Minibinder design against an L,D-TPase catalytic domain-containing protein from Alphaproteobacteria

Target sequence: MITRRWFTAGLAAAVFAPGTALAQTKKKSFQLDPKFQPQSVPYKTDLTAGSVVVDPKNKFLYLIESSSTARRYGIGVGRAGLEWSGEAIVGRKATWPRWIPTKDMIKREPAKYEKYAVGVDGGPTNPLGARALYLYRNGRDTYYRIHGTIQPWTIGTAVSNGCIRMTNNHVIELYERVGVGATVVVL

Starting binder sequence: QDEEFEEELESMSDEELKELAREMFEEAGYELSEEELSKIVSEEYFPIYFDPLKNFLKMRREREEQQ

In silico complex, binder last:
Amino acid sequence: MITRRWFTAGLAAAVFAPGTALAQTKKKSFQLDPKFQPQSVPYKTDLTAGSVVVDPKNKFLYLIESSSTARRYGIGVGRAGLEWSGEAIVGRKATWPRWIPTKDMIKREPAKYEKYAVGVDGGPTNPLGARALYLYRNGRDTYYRIHGTIQPWTIGTAVSNGCIRMTNNHVIELYERVGVGATVVVL
Amino acid sequence: QDEEFEEELESMSDEELKELAREMFEEAGYELSEEELSKIVSEEYFPIYFDPLKNFLKMRREREEQQ
Repeated sequence: MITRRWFTAGLAAAVFAPGTALAQTKKKSFQLDPKFQPQSVPYKTDLTAGSVVVDPKNKFLYLIESSSTARRYGIGVGRAGLEWSGEAIVGRKATWPRWIPTKDMIKREPAKYEKYAVGVDGGPTNPLGARALYLYRNGRDTYYRIHGTIQPWTIGTAVSNGCIRMTNNHVIELYERVGVGATVVVL
Repeated sequence: QDEEFEEELESMSDEELKELAREMFEEAGYELSEEELSKIVSEEYFPIYFDPLKNFLKMRREREEQQ
């Protein structure tokens, strides 16, 4: 004689978790000043469409759309970016670029940085962010880069050594529109 | 001016550094796992994040001073 066992689950009806998790505002992420959001602006130029102008002093980058119109982006600038100017081309582009310490970083602190000389793989936590455009002049790498960032709050500012930073969303858009061989003018 | 923030970072425990990194990446719109945070503060990877974390401390100080 085997008695049938019943599991009496007092099944609590649906636990009404307050929907606060679904309705919560995500206030933790940085909000970019509207002037640094991408926008089309009047911009008179003799440069061809698809050329780029970098204005490090005012923290803007312009993608030339026509002789009279550009798409303007906000940028962050490293101190070295304020000390270099001139004309270059986009020599290569990369998605999820590898991070490589500069020669100066390795020279100053070889025990700290030499192990990264082959590069650190790209990804969401990589300081170079989602894309990079590499500037060349006279067939040589200038080491001047336009790239994404893990520090979007640095847009509109000058911070540490480095190059031109854009938010990841903005550099992804720029990357799609700028070809290898495009002219870049750094003011 | 940077020496102050560098000294602050160098004085932090691993748990303090993890919390700082969590805050930095949350500000950037990323929520990291505990495994990712452990990797960021490890001796193998931390040199990559030293300058970013320093800049983040500086930014927070500047926000507080503008209140």

All structures and binding outcomes here are predictions drawn from modeled interfaces, and none is a measurement.

Round 1. Should F25Y be made, predicted recognition of the target deteriorates. In the parent sequence, F25 in the binder's second helix rests against the target's T125 and I150. Tyrosine adds only a hydroxyl, yet the variant cannot be placed on the target reliably. A plausible reading is that this largely nonpolar patch has no room or partner for a polar ring tip. F25 stays.

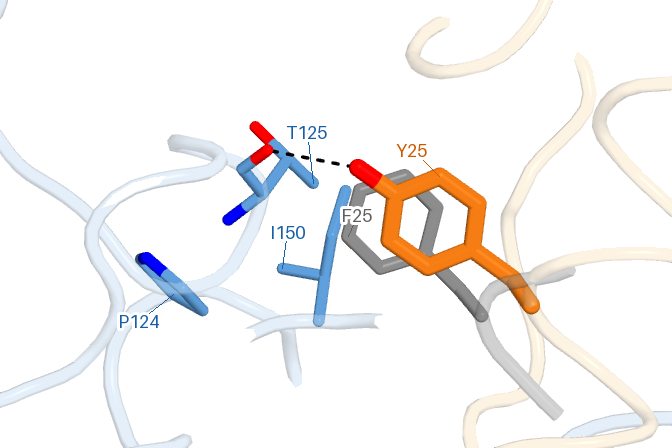
F25Y beside the target's P124, T125 and I150, with the old side chain in gray, the new one in orange and target residues in blue. In every panel, a dashed line is a polar contact in that particular model; only those that persist from model to model count as bonds in the text.

Round 2. E44K in the binder is likely on par with the parent sequence. Both the glutamate and the lysine in this loop keep a backbone hydrogen bond to the target's Y116, which may explain why reversing the charge matters so little. Elsewhere, the binder's E27 changes how it bonds to the target's F30 backbone, its A28 reaches the target's W153, and its P47 leaves Y116, with no net benefit. The mutation is not kept.

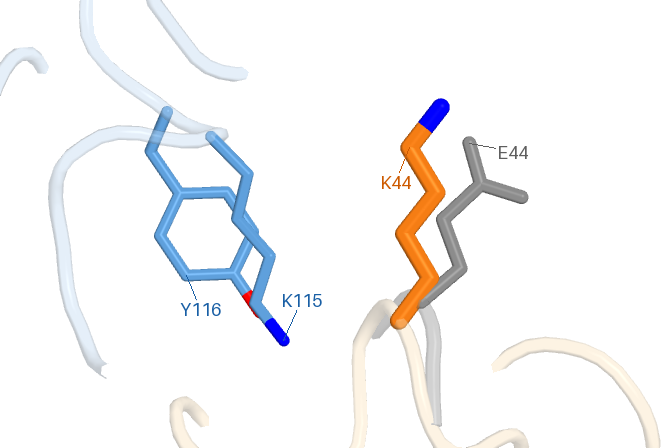
E44K with the target's K115 and Y116.

Round 3. The change is E27H/I40Y/P52Y, and the predicted verdict is destabilizing for binding. In the parent sequence, E27 in helix 2 bonds backbone to backbone with the target's F30 and lies against F30 and W153. The binder's I40 in helix 3 grazes the target's T125, while P52 in helix 4 fits against the target's I150 and Q151. The variant has no dependable bound structure. Three aromatic rings could crowd the interface, particularly where the compact proline sat, but no one mutation can be blamed. All are dropped.

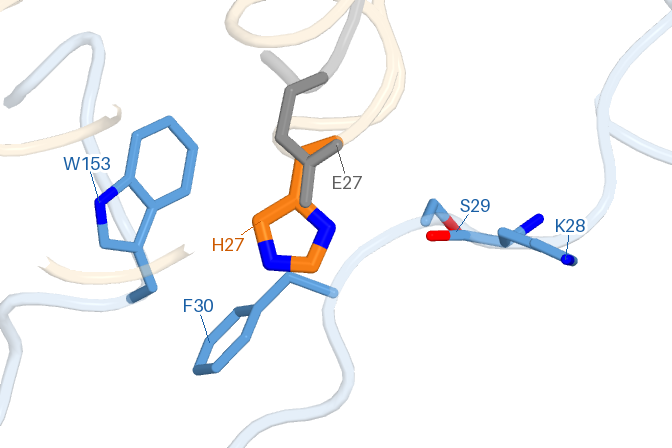
E27H with the target's K28, S29, F30 and W153.

Round 4. If the binder is given M59F, it will likely bind the target far better. M59 in helix 4 contacts only the target's W153, whereas phenylalanine meets both W153 and the target's F30. A flat, rigid ring suits such aromatic neighbors, and bridging them is the probable source of the gain. The binder's E27 also adds a hydrogen bond to the F30 backbone and its A28 reaches W153, although similar changes brought no net benefit in round 2. M59F enters the parent sequence.

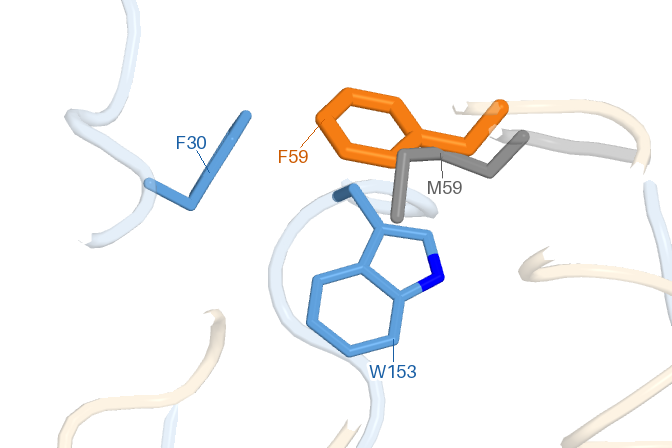
M59F with the target's F30 and W153.

Round 5. If Y30K is made, the binder is predicted to bind worse. The binder's Y30, in the loop after helix 2, now only brushes the target's N168, and the lysine makes similarly faint contact with the target's P124. Such light contacts explain little, though a charged, flexible side chain may be a poor match for a nonpolar proline ring. The lysine is not adopted.

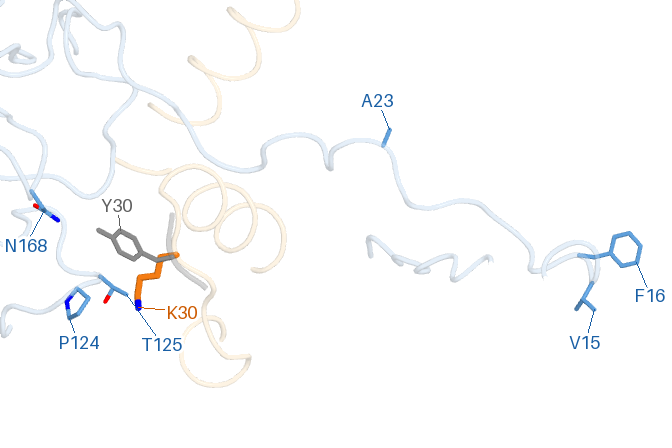
Y30K with nearby target residues, including P124, T125 and N168.

Round 6. Should E44Y/F50E/F56V be made, predicted recognition deteriorates sharply. In the parent sequence, E44 supplies its backbone bond to the target's Y116, and in helix 4 F50 skims the target's K112 while F56 lies against the target's W153. No trustworthy complex emerges for the variant. Valine is a suspect, since it covers much less of a tryptophan than phenylalanine does and is less suited to a helix, but the three effects cannot be separated. The parent sequence stands.

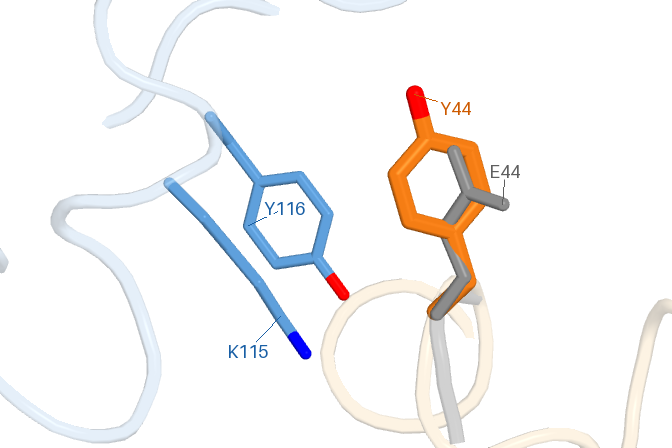
E44Y overlaid on the parent's pose, with the target's K115 and Y116.

Round 7. F56H in the binder is likely far poorer for binding than the parent sequence. This mutation alone replaces the ring that F56 sets against the target's W153, and the binding mode becomes uncertain. Histidine is aromatic but smaller and more polar, so the position appears to need a broad hydrophobic face. That reading also fits the valine in round 6. F56 stays.

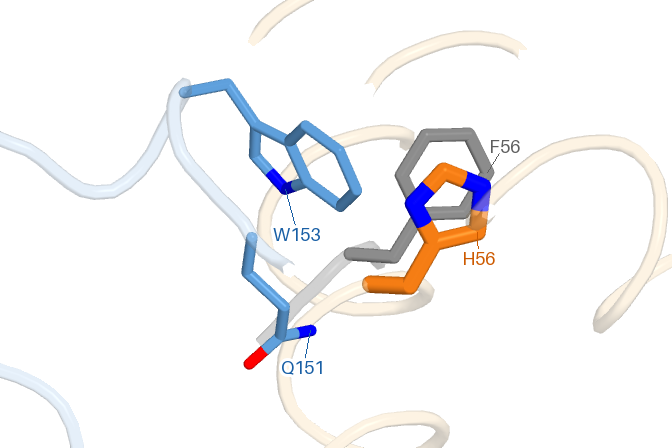
F56H with the target's Q151 and W153.

Round 8. The change is K58Y, and the predicted verdict is strongly destabilizing for binding. K58 in the binder's helix 4 has no consistent contact with the target, yet the tyrosine variant cannot be docked with any certainty. The contacts do not explain this result. A position away from the interface is evidently not always free to vary, and K58 is retained.

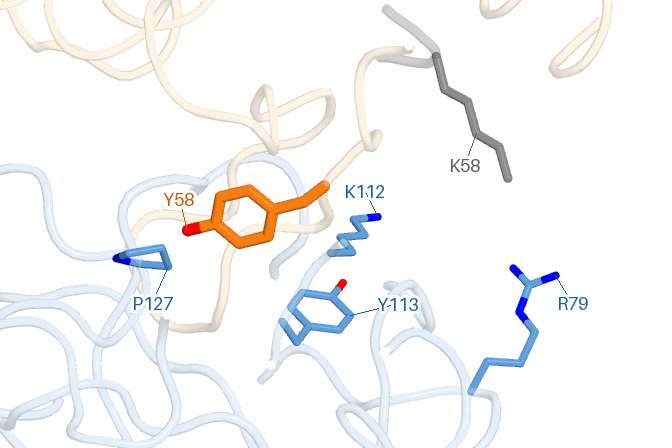
K58Y overlaid on the parent's pose, with the target's R79, K112, Y113 and P127.

Round 9. If the binder is given F50P, it will likely bind the target worse. F50 makes only glancing contact with the target's K112, and the proline has no lasting contact at all. The binder also moves on the target: its E43 and E44 lose their backbone bonds to the target's K115 and Y116, and its I48 comes away from Y116. Proline lacks the amide hydrogen used in helical bonding, so it may distort helix 4 and displace the preceding loop. F50 stays.

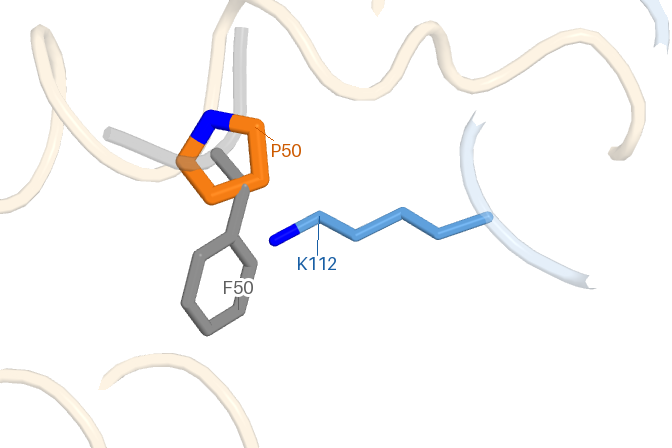
F50P with the target's K112.

Round 10. If Y30L/E43P/Y45M is made, the binder is predicted to bind better. L30 settles against the target's P124, where the tyrosine had only light contact with the target's N168. P43 gives up the loop's backbone bond to the target's K115 and merely brushes that residue. M45 in helix 4, like the tyrosine before it, just reaches the target's Y116 and V120. The binder repositions, and its I40 now presses on the target's T125. Leucine plausibly suits P124 better than the lysine of round 5, but the gain belongs to the set, and all three mutations join the parent sequence.

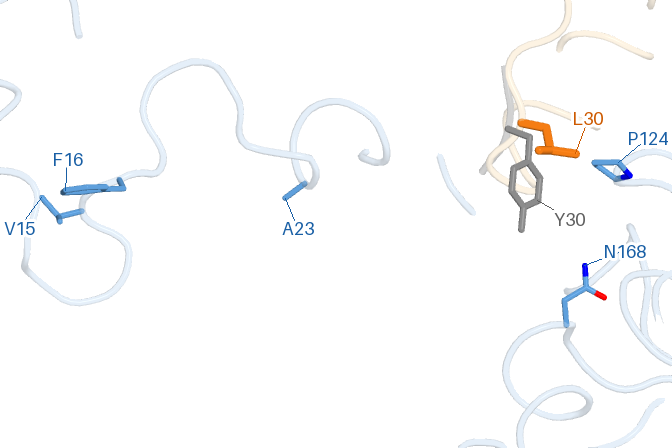
Y30L with nearby target residues, including P124 and N168.

Round 11. Should F59Y be made, predicted recognition continues essentially unaltered. Tyrosine spans the target's F30 and W153 just as phenylalanine does. The ring seems to be what counts here, and the hydroxyl is tolerated, in contrast to the one at binder position 25. With nothing gained, the parent sequence keeps F59.

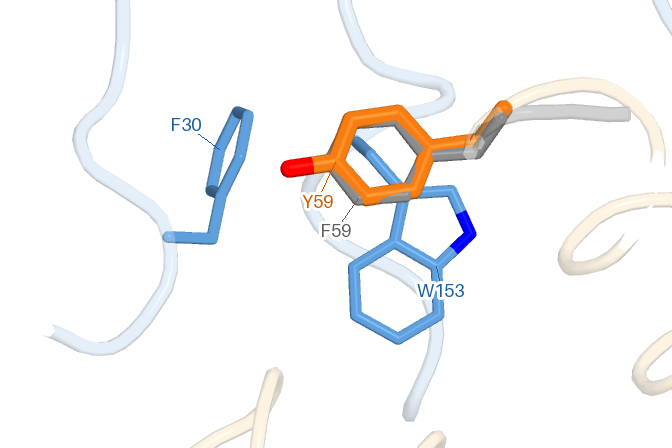
F59Y with the target's F30 and W153.

Round 12. M24L/E26A/E27N in the binder is likely poorer for binding than the parent sequence. All three sit in helix 2. L24 preserves the methionine's contact with the target's W153, and A26 stays as marginal to the target's S29 as the glutamate was. N27 keeps the backbone-to-backbone bond with the target's F30 and the contact with W153, but loses its side-chain bond to the F30 backbone and no longer lies against that residue. The binder's A28 also leaves W153. Asparagine may be too short, though this round does not isolate it. None is kept.

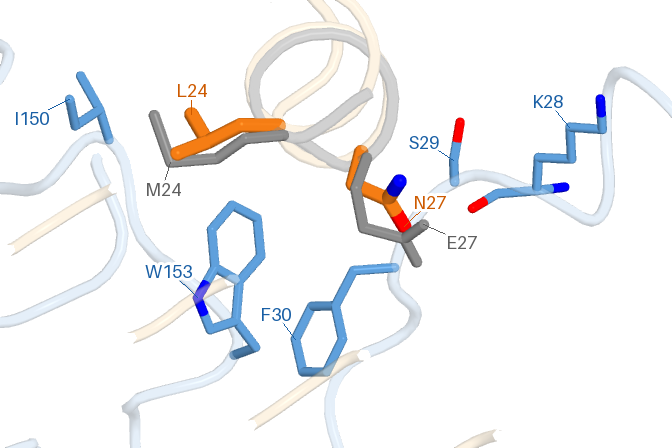
E27N and M24L with the target's K28, S29, F30, I150 and W153.

Round 13. The change is E27Y, and the predicted verdict is destabilizing for binding. Tyrosine touches more of the target, adding K28 and S29 to F30 and W153, and keeps the backbone-to-backbone bond. However, the glutamate's side-chain bond to the F30 backbone disappears, the binder's F59 loses F30, and its I40 loses the target's T125. The extra surface apparently fails to repay the lost bond and the disturbed packing elsewhere. E27 stays.

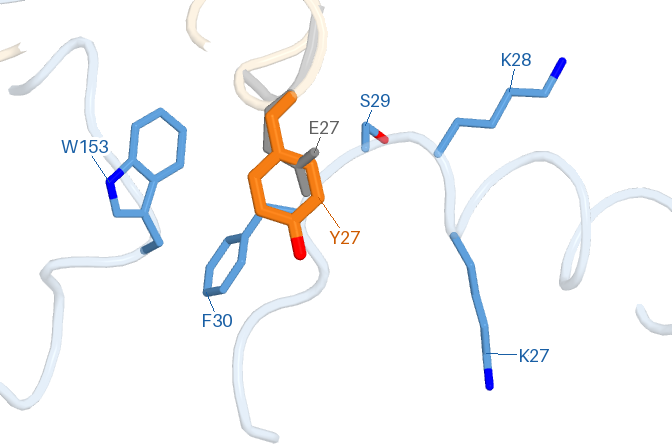
E27Y with the target's K27, K28, S29, F30 and W153.

Round 14. If the binder is given F25L/E27K/E44D, it will likely bind the target worse. L25 still meets the target's I150 but falls short of T125. K27 retains the backbone pairing with the target's F30 and the contacts with F30 and W153, but lacks the glutamate's additional hydrogen bond. D44 keeps the backbone bond to the target's Y116, and the binder's P52 picks up the target's P127. The losses at positions 25 and 27 are the likelier causes, though neither is tested alone here. The parent sequence is unchanged.

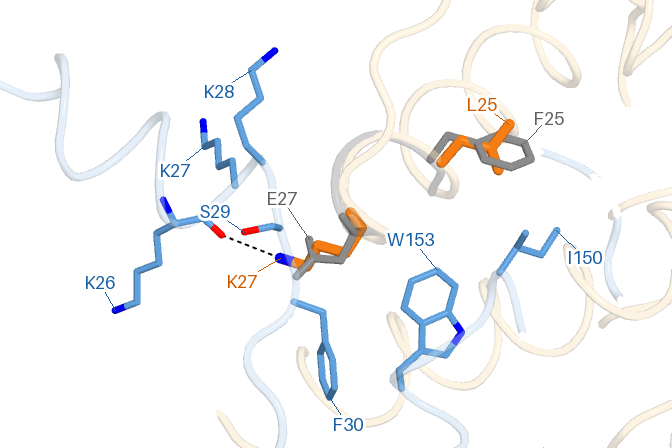
E27K and F25L with target residues including F30, I150 and W153.

Round 15. If F25L/L32F/Y49L is made, the binder is predicted to bind far worse. All three original residues contact the target's T125. L25 now hardly reaches it and loses the target's I150, while F32, in the loop after helix 2, makes no persistent contact. Y49 in helix 4 hydrogen-bonds to the T125 backbone and lies against T125, P127 and I150, whereas leucine has no hydroxyl and keeps only P127. The binder shifts, its L30 leaving the target's P124 and its P47 leaving the target's K112. Together the mutations seem to dismantle the grip around T125, and they are discarded.

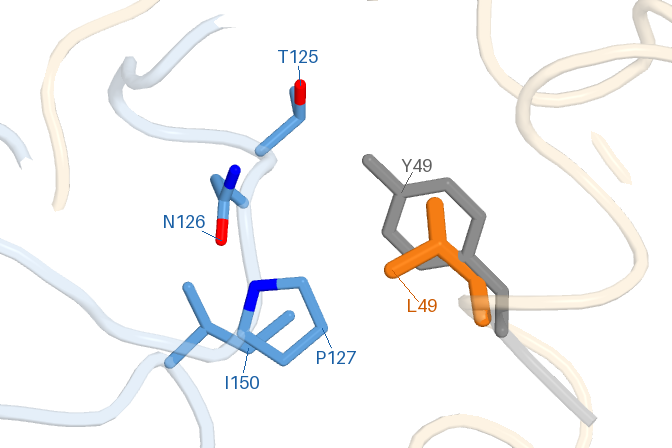
Y49L with the target's T125, N126, P127 and I150.

Round 16. Should M45T/I48T/F59K be made, predicted recognition deteriorates greatly. In the parent's helix 4, M45 is peripheral to the target's Y116 and V120, I48 nestles among the target's W99, Y116, V120 and P127, and F59 bridges the target's F30 and W153. The variant yields no credible bound arrangement. Placing polar or charged groups at both hydrophobic sites is a reasonable explanation, although the share of each mutation is unknown. None is carried forward.

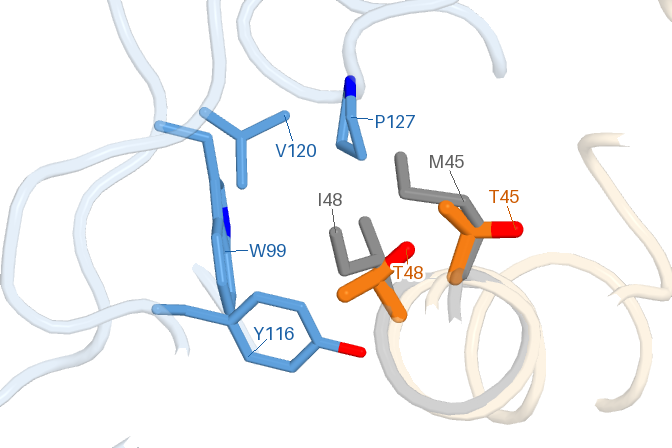
I48T and M45T overlaid on the parent's pose, with the target's W99, Y116, V120 and P127.

Round 17. F25L/M45L/F56L in the binder is likely far poorer for binding than the parent sequence. Leucines replace the F25 ring at the target's T125 and I150, the lightly engaged M45 near Y116 and V120, and the F56 ring at W153. The variant's position on the target is left unresolved. Every new side chain is hydrophobic, which suggests that size and shape matter too, although the individual effects remain mixed. The parent sequence stands.

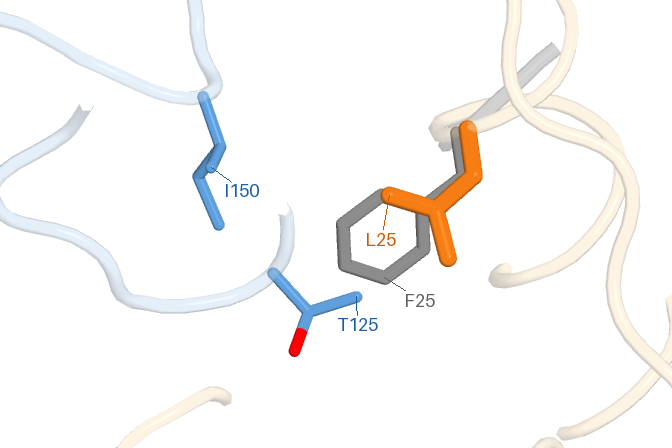
F25L overlaid on the parent's pose, with the target's T125 and I150.

The best design overall is the one from round 10, carrying Y30L/E43P/Y45M/M59F. It is predicted to bind far better than the starting binder, and its interface is modeled with confidence.

Final binder sequence: QDEEFEEELESMSDEELKELAREMFEEAGLELSEEELSKIVSPEMFPIYFDPLKNFLKFRREREEQQ

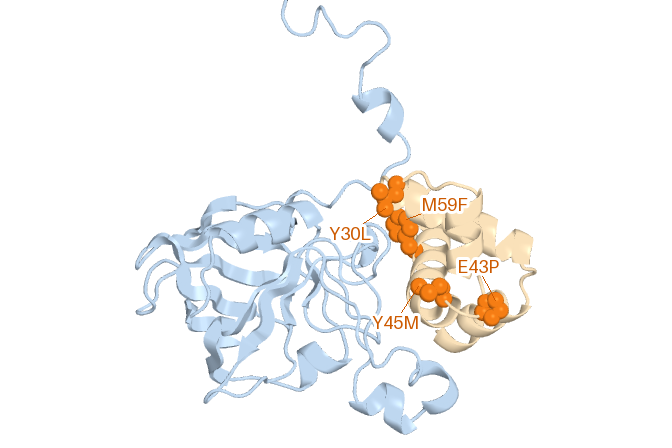
The whole final complex, with the target in pale blue, the binder in pale orange and side chains that differ from the start as orange spheres.

The predictions favor a binder that surrounds the target's W153 and F30 with hydrophobic, largely aromatic side chains. Binder position 59 does best with phenylalanine or tyrosine, and position 56 with phenylalanine, supported by M24 and A28. Position 27 favors glutamate, which bonds to the F30 backbone through both its main chain and its side chain. Every variant replacing it fares worse, though only tyrosine is tried alone.

Around the target's P124, T125 and I150, the predictions favor F25 and the hydrogen-bonding ring of Y49, with aliphatic support from L30, L32 and I40. The benefit of L30 is known only alongside P43 and M45. The binder's I48 supplies a nonpolar side chain to the target's W99, Y116, V120 and P127, and its P47 lies against K112 and Y116. Position 44 bonds to Y116 through its backbone and tolerates a charge reversal. The binder's D51 and N55 hydrogen-bond to the target's N161 and Q151 but are never varied, and its P52 rests against I150 and Q151.

The predictions disfavor a hydroxyl on the ring at binder position 25, lysine at 30, proline at 50, histidine at 56 and tyrosine at 27 or 58. On the weaker evidence of combined mutations, they also argue against smaller side chains at 25, 49 and 56, and against polar or charged replacements for I48 and F59.